The target is a PRELI/MSF1 domain-containing protein from Herpotrichiellaceae.

Target sequence: MKIFSSSYTFDYSWEEVSTNNWRKYCPWNDKASHVLAVDTISRHIDPQTGILRTERLITCQQNAPKWILSILGGDTTSYVYEVSYVDPGSKKVTMCSTNMTWSNLLECRETVVYQPSSSDTKQKTEFKQQAKIVALCGGWQKIRSKIEDASIERFRENAARGREGFEMVLEMSRRVFGEERERLRAGLPVTV

Starting minibinder: MKLTRKYIRLIKKKEKINIDEEEVLKAAKILKKGYGDLDEYDRSFFASQTAVDFYFDQLYFRRR

This is the structural model for those sequences.
Amino acid sequence: MKIFSSSYTFDYSWEEVSTNNWRKYCPWNDKASHVLAVDTISRHIDPQTGILRTERLITCQQNAPKWILSILGGDTTSYVYEVSYVDPGSKKVTMCSTNMTWSNLLECRETVVYQPSSSDTKQKTEFKQQAKIVALCGGWQKIRSKIEDASIERFRENAARGREGFEMVLEMSRRVFGEERERLRAGLPVTV
Amino acid sequence: MKLTRKYIRLIKKKEKINIDEEEVLKAAKILKKGYGDLDEYDRSFFASQTAVDFYFDQLYFRRR
Repeated sequence: MKIFSSSYTFDYSWEEVSTNNWRKYCPWNDKASHVLAVDTISRHIDPQTGILRTERLITCQQNAPKWILSILGGDTTSYVYEVSYVDPGSKKVTMCSTNMTWSNLLECRETVVYQPSSSDTKQKTEFKQQAKIVALCGGWQKIRSKIEDASIERFRENAARGREGFEMVLEMSRRVFGEERERLRAGLPVTV
Repeated sequence: MKLTRKYIRLIKKKEKINIDEEEVLKAAKILKKGYGDLDEYDRSFFASQTAVDFYFDQLYFRRR
């Protein structure tokens, strides 16, 4: 078993981060090009709390090294199951995902949390990420450890690219809507 | 309510999406309750954007 952990601070409010989270896999985001499809299985808004629960199936291009594919058997797409909660009352986004592909040979579990940063609760958001990777295949402990090490390095690379892409999404949202939001606050028309 | 509908229409126009405004508005009303520590303009905007995206996240990707 190997564990990857990281944290990062976005210079955006929790509201900006939680709102734009749904756009991080959009087709124009070049940092998410390995994501081929996102399918929503279920959604629910709790009428008492406003908590959003979403289940998604994420289809990714399989980019594992050829030696891993030779051992685990495949070079096709992979599927990831995700459950997420957006709680505006506590200002917390929680996302939990697991691989559906190769699940009897390799287990990958990820947890992501977004909360306001203690350094600036109104303007900054803390991102915390943990991934747990377990090779379940038979064989020697050394081989399983090598599979886990390779998988964690790939996860680290994808995570860094994912954060970069999300920064671009957040910047674009501010740019696109900023002027119109200010006009509405000032009582000015925002029509074309 | 009037402000929330204005934001929904703004987002629809900027994103060039066609969605049932009444269904999005119902969701935005519920979501606004959760943003209780924001002023009305910010609550209305973030609730509207979240509600639109909640209904449209499937349309950001073409179905396979």

All structures and binding effects described here come from computation rather than experiment.

## Mutant 1

The binder takes glutamate in place of Ile11, threonine in place of Lys13, tryptophan in place of Lys14 and asparagine in place of Asp37. Only Asp37 has steady contacts, pairing with target Lys91 near the like-charged Glu15.

The mutant is predicted to bind far more weakly, so the starting design remains the parent. No reliable pose emerges; losing the salt bridge may contribute.

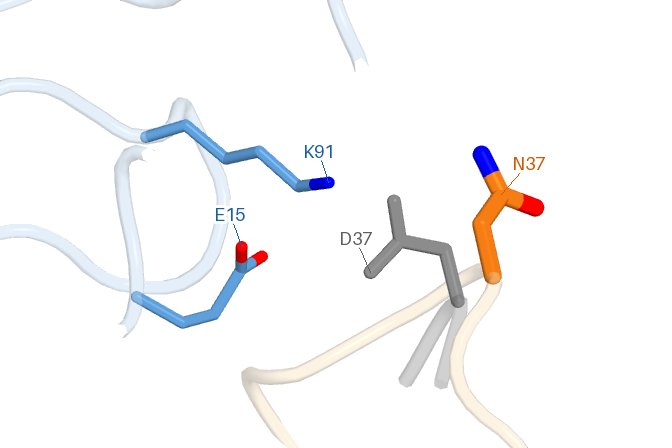
Asparagine (orange) in place of Asp37 (gray), with target Glu15 and Lys91 (blue). In every panel, a dashed line is a polar contact in that particular model; the text counts only contacts that most of the models share.

## Mutant 2

Next come glutamine in place of Gly34, which only grazes the target, and asparagine in place of Asp53, which meets target Trp22 and pairs with Arg23.

The predicted effect is strongly positive, and this becomes the parent. Gln34 rests against target Thr49 and Pro88 and hydrogen-bonds to the Gln48 backbone. Asn53 still meets target Trp22 and bonds to the Thr19 backbone. Both amides can donate hydrogen bonds to backbone oxygens, so either could explain the gain.

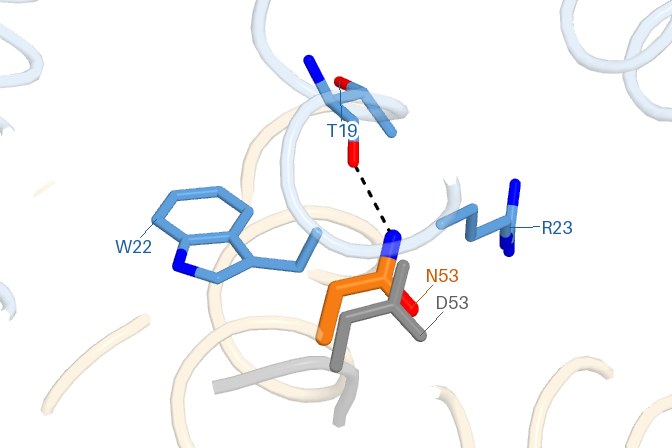
Asparagine in place of Asp53, with target Thr19, Trp22 and Arg23.

## Mutant 3

This mutant has methionine in place of Lys6, phenylalanine in place of Ile11, tryptophan in place of Asp57 and histidine in place of Arg63. Lys6 has no steady partner, Ile11 now touches target Phe177, Asp57 bonds to target Thr40 and Arg43, and Arg63 bonds to target backbone.

These swaps are expected to reduce affinity greatly. The pose is uncertain, but tryptophan cannot reproduce the aspartate's salt bridge, a plausible cost.

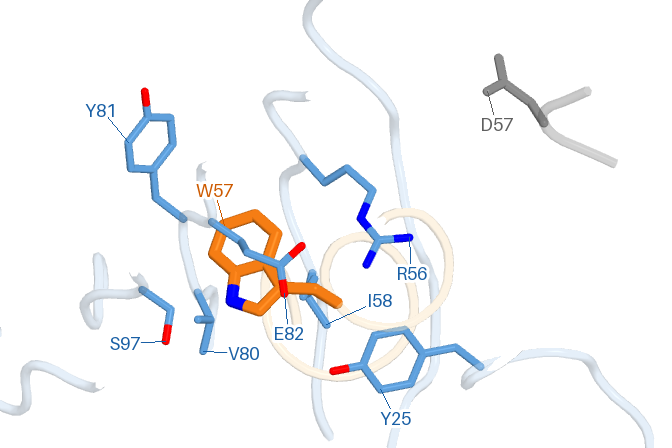
Tryptophan in place of Asp57, overlaid on the parent's pose near target Tyr25, Arg56 and Glu82.

## Mutant 4

The swaps are asparagine in place of Asp57, the partner of target Thr40 and Arg43, and proline in place of Leu59, which brushes target Pro27.

This is a much poorer predicted binder. Asn57 keeps both neighbors but loses the salt bridge and the Thr40 hydrogen bond, while Pro59 makes no lasting contact. The missing charge may be responsible, or proline may distort the loop.

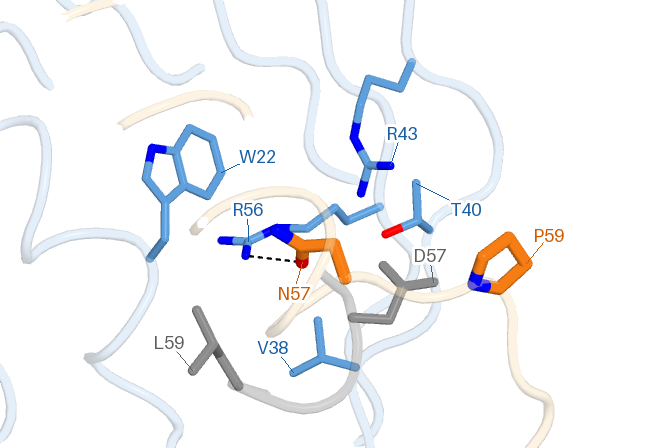
Asparagine in place of Asp57 and proline in place of Leu59, with target Thr40 and Arg43.

## Mutant 5

Here we have leucine in place of Ile11, lysine in place of Ala27, glutamate in place of Asp42 and tyrosine in place of Phe46. On the target, Ile11 meets Phe177, Ala27 grazes Ile45, Asp42 pairs with Arg181 and Arg185, and Phe46 covers Glu15, Glu16 and Arg181.

The predicted effect is strongly negative. Without a dependable pose, the contacts cannot tell us why.

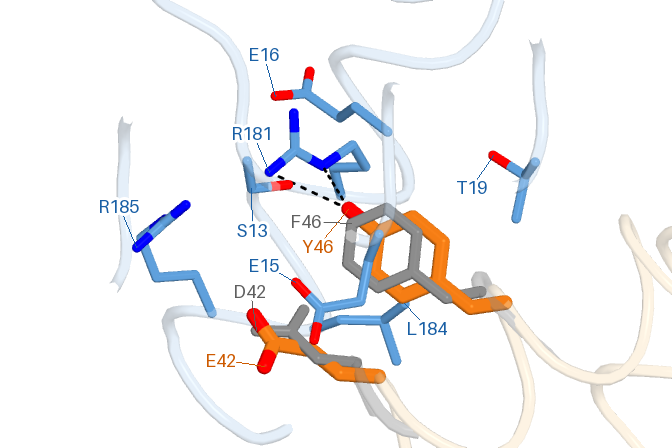
Tyrosine in place of Phe46 and glutamate in place of Asp42, with target Glu15, Arg181 and Arg185.

## Mutant 6

The binder receives leucine in place of Ile30, isoleucine in place of Leu38, methionine in place of Phe45 and valine in place of Phe54. Ile30 touches target Ile45 and Pro47; Leu38, target Glu15; Phe45, target Phe177 and Arg181; and Phe54, target Trp22, Arg43, His44 and Leu52.

It is predicted to bind far more weakly, with no settled pose. Every swap stays hydrophobic, suggesting that shape matters too.

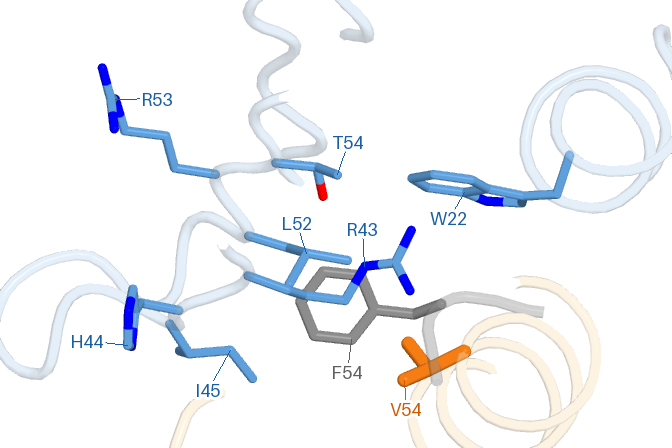
Valine in place of Phe54, with target Trp22, Arg43 and Leu52.

## Mutant 7

Glycine returns in place of Gln34, which contacts target Gln48, Thr49 and Pro88. Tyrosine goes in place of Phe54, which sits between target Trp22 and Leu52.

The pair is expected to reduce affinity. Gly34 makes a backbone hydrogen bond with target Gly89, and Tyr54 touches only target Arg43. The hydroxyl may suit this pocket poorly, though losing the glutamine could also explain the drop.

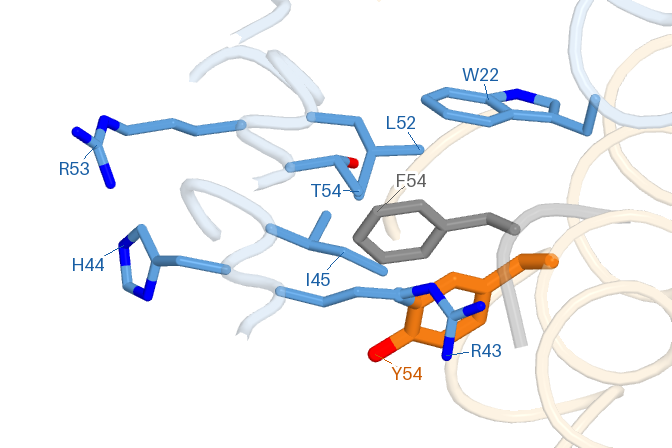
Tyrosine in place of Phe54, with target Trp22, Arg43 and Leu52.

## Mutant 8

This mutant carries tryptophan in place of Tyr7, tyrosine in place of Ile30, tryptophan in place of binder Asp39 and isoleucine in place of Phe54. The old residues' target partners include Leu184, Ile45, Arg185 and Trp22, respectively.

A far poorer predicted binder results, and it cannot be placed reliably. Losing the Arg185 salt bridge or the ring at position 54 may contribute.

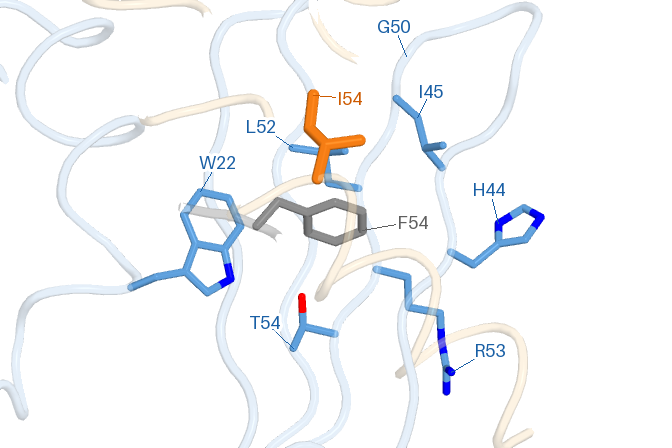
Isoleucine in place of Phe54, overlaid on the parent's pose near target Trp22, His44 and Leu52.

## Mutant 9

Tyrosine goes in place of both Phe46 and Gln49. Phe46 lies against target Glu15, Glu16 and Arg181; Gln49 touches target Thr19 and Phe177 and hydrogen-bonds to Arg23.

The mutant is predicted to bind more tightly and becomes the parent. Tyr46 hydrogen-bonds to target Arg181 and Tyr49 to target Ser173. Rings tipped with hydroxyls probably suit this partly polar surface. Since Tyr46 is accommodated here, mutant 5 more likely suffers from its other swaps.

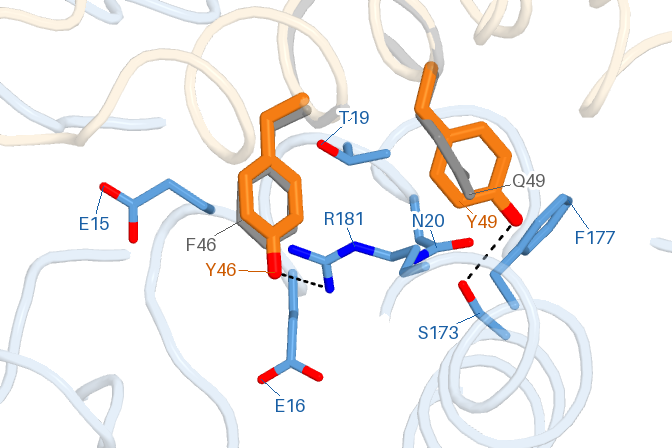
Tyrosine in place of Phe46 and Gln49, with target Ser173, Phe177 and Arg181.

## Mutant 10

The swaps are leucine in place of binder Glu15, lysine in place of both Gly36 and Leu59, and glutamate in place of Phe61. Binder Glu15 pairs with target Arg23 and touches Phe177, Gly36 and Leu59 make little or no contact, and Phe61 covers target Tyr25, Cys26 and Pro27.

The predicted effect is positive, and all four swaps carry forward. Leu15 lies against target Arg23 and Phe177, while the other new residues hardly reach the target. Leucine may be a better neighbor for that aromatic ring, or new contacts from binder Gln58 and Tyr60 may help.

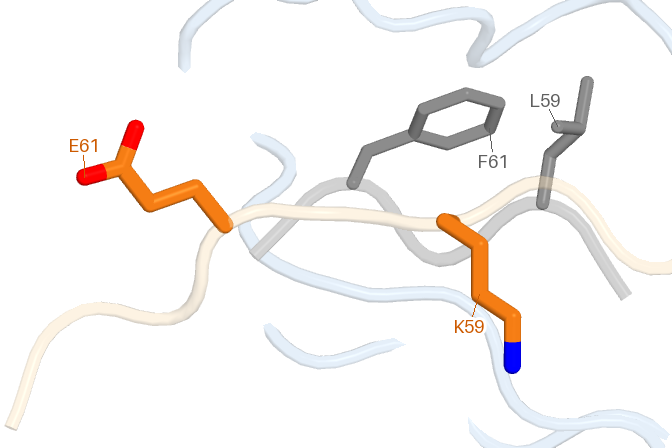
Glutamate in place of Phe61 and lysine in place of Leu59, with the old binder overlaid on the new pose.

## Mutant 11

Consider phenylalanine in place of Leu38, which touches target Glu15, and methionine in place of Phe45, which meets target Phe177 and Arg181.

Together they are expected to reduce affinity sharply, leaving no trustworthy pose. Mutant 6 also changes both positions, so probably at least one needs its original shape.

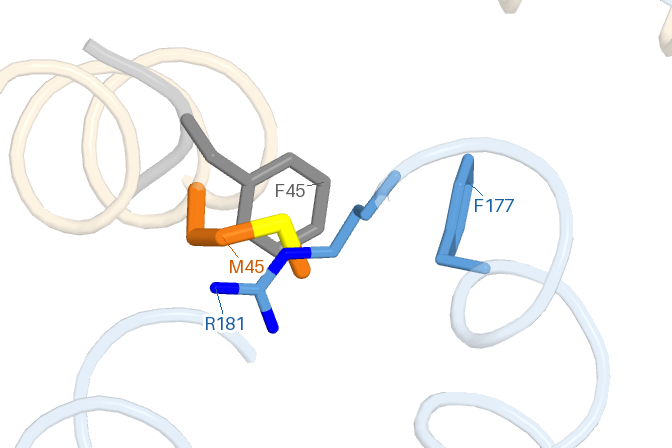
Methionine in place of Phe45, overlaid on the parent's pose near target Phe177 and Arg181.

## Mutant 12

Glutamine goes in place of Tyr46, which bonds to target Arg181, and aspartate in place of Phe54, beside target Trp22 and Leu52.

This version is predicted to bind much more weakly. Its pose is unresolved, but removing both rings and putting a charge among hydrophobic neighbors is probably costly.

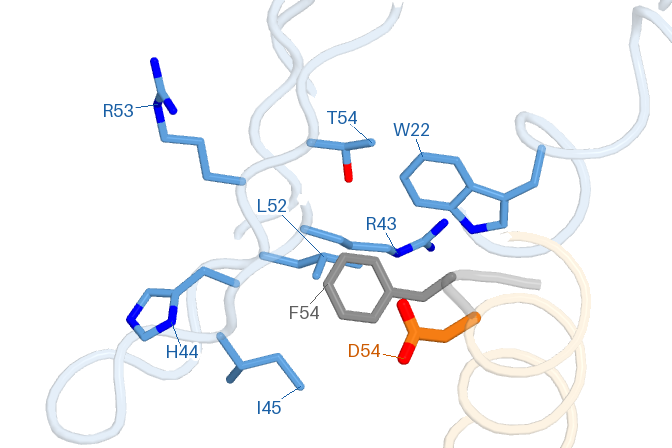
Aspartate in place of Phe54, with target Trp22, Arg43 and Leu52.

## Mutant 13

The binder gets serine in place of Leu10, arginine in place of Tyr35, leucine in place of Asp39 and methionine in place of Arg63. On the target, Leu10 touches Glu180 and Val190, Tyr35 meets Glu15 and Pro88, binder Asp39 pairs with Arg185, and Arg63 now only skims Leu36.

The predicted effect is strongly negative, with no clear pose. As in mutant 8, the Arg185 salt bridge is one of several possible losses.

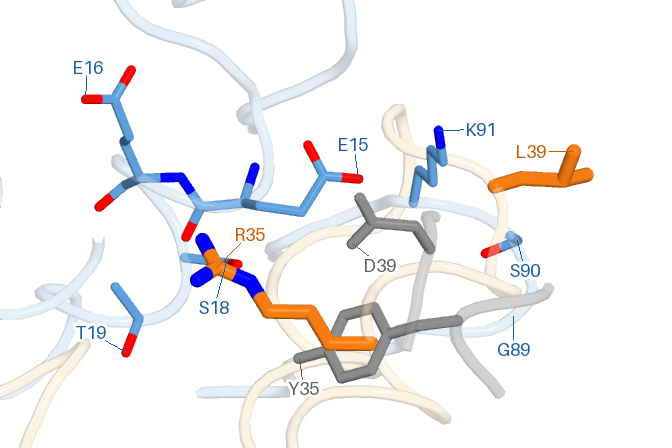
Arginine in place of Tyr35 and leucine in place of Asp39, overlaid on the parent's pose near target Glu15, Glu16 and Lys91.

## Mutant 14

Valine goes in place of Asp42, the partner of target Arg181 and Arg185, and glutamine in place of Asn53, which bonds to the target's Thr19 backbone.

The result is a much poorer predicted binder. The pose shifts, carrying Val42 to target Trp22 and Arg43 and leaving Gln53 with little contact. Either swap may remove a polar anchor that positions the helix.

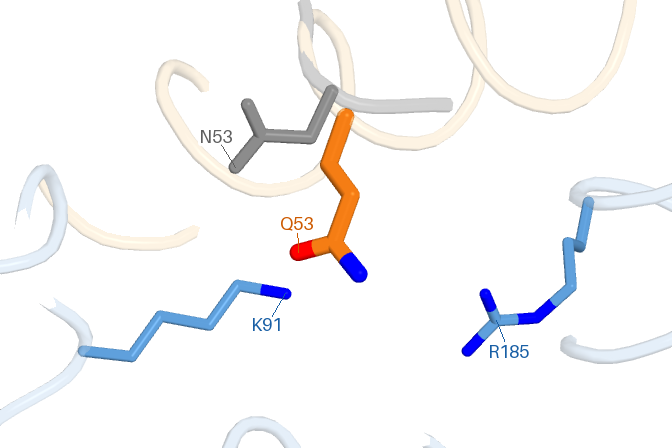
Glutamine in place of Asn53 near target Lys91 and Arg185, with the old binder overlaid on the new pose.

## Mutant 15

Leucine goes in place of both Phe54, in the pocket beside target Trp22, and Glu61, which grazes target Leu36.

The swaps are expected to reduce affinity. Leu54 stays in the pocket but misses target Trp22, and Leu61 only brushes target Pro27. Binder Tyr49 and Thr50 also lose hydrogen bonds. Leucine probably fills the pocket less well than phenylalanine.

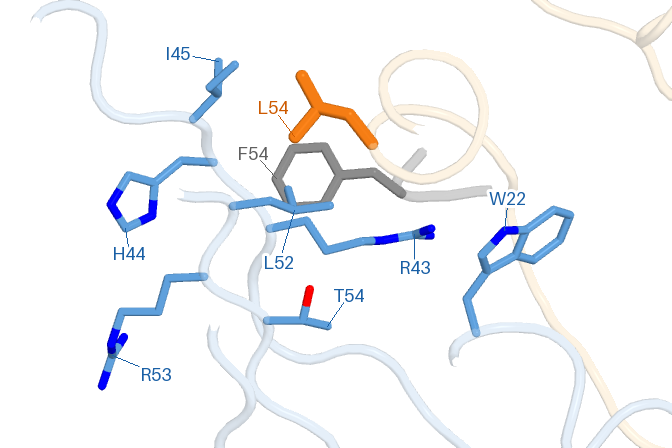
Leucine in place of Phe54, with target Trp22, Arg43 and Leu52.

## What the target wants

The best predicted binder is mutant 10, which also carries the swaps of mutants 2 and 9 and is expected to bind far more tightly than the start.

Final sequence: MKLTRKYIRLIKKKLKINIDEEEVLKAAKILKKQYKDLDEYDRSFYASYTAVNFYFDQKYERRR

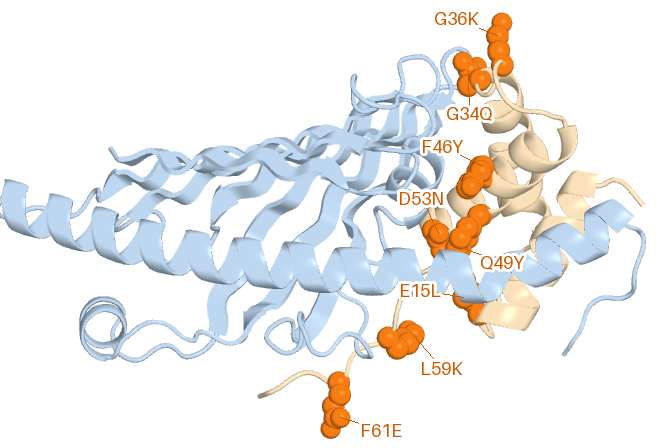
The final complex, with the target pale blue, the binder pale orange and changed side chains as orange spheres.

The predictions favor an interface centered on the binder's third helix: phenylalanine at 45 and 54 for packing, tyrosine at 46 and 49 for packing plus hydrogen bonds, and asparagine at 53 to reach target backbone. They also favor aspartates at binder positions 39, 42 and 57, facing target arginines, with binder Leu15 and Gln34 adding contacts on the flanks.

They disfavor mutants that replace Phe54, remove those negative charges or reshape Leu38 and Phe45 together. Because every mutant combines swaps, each preference at a single position remains an inference.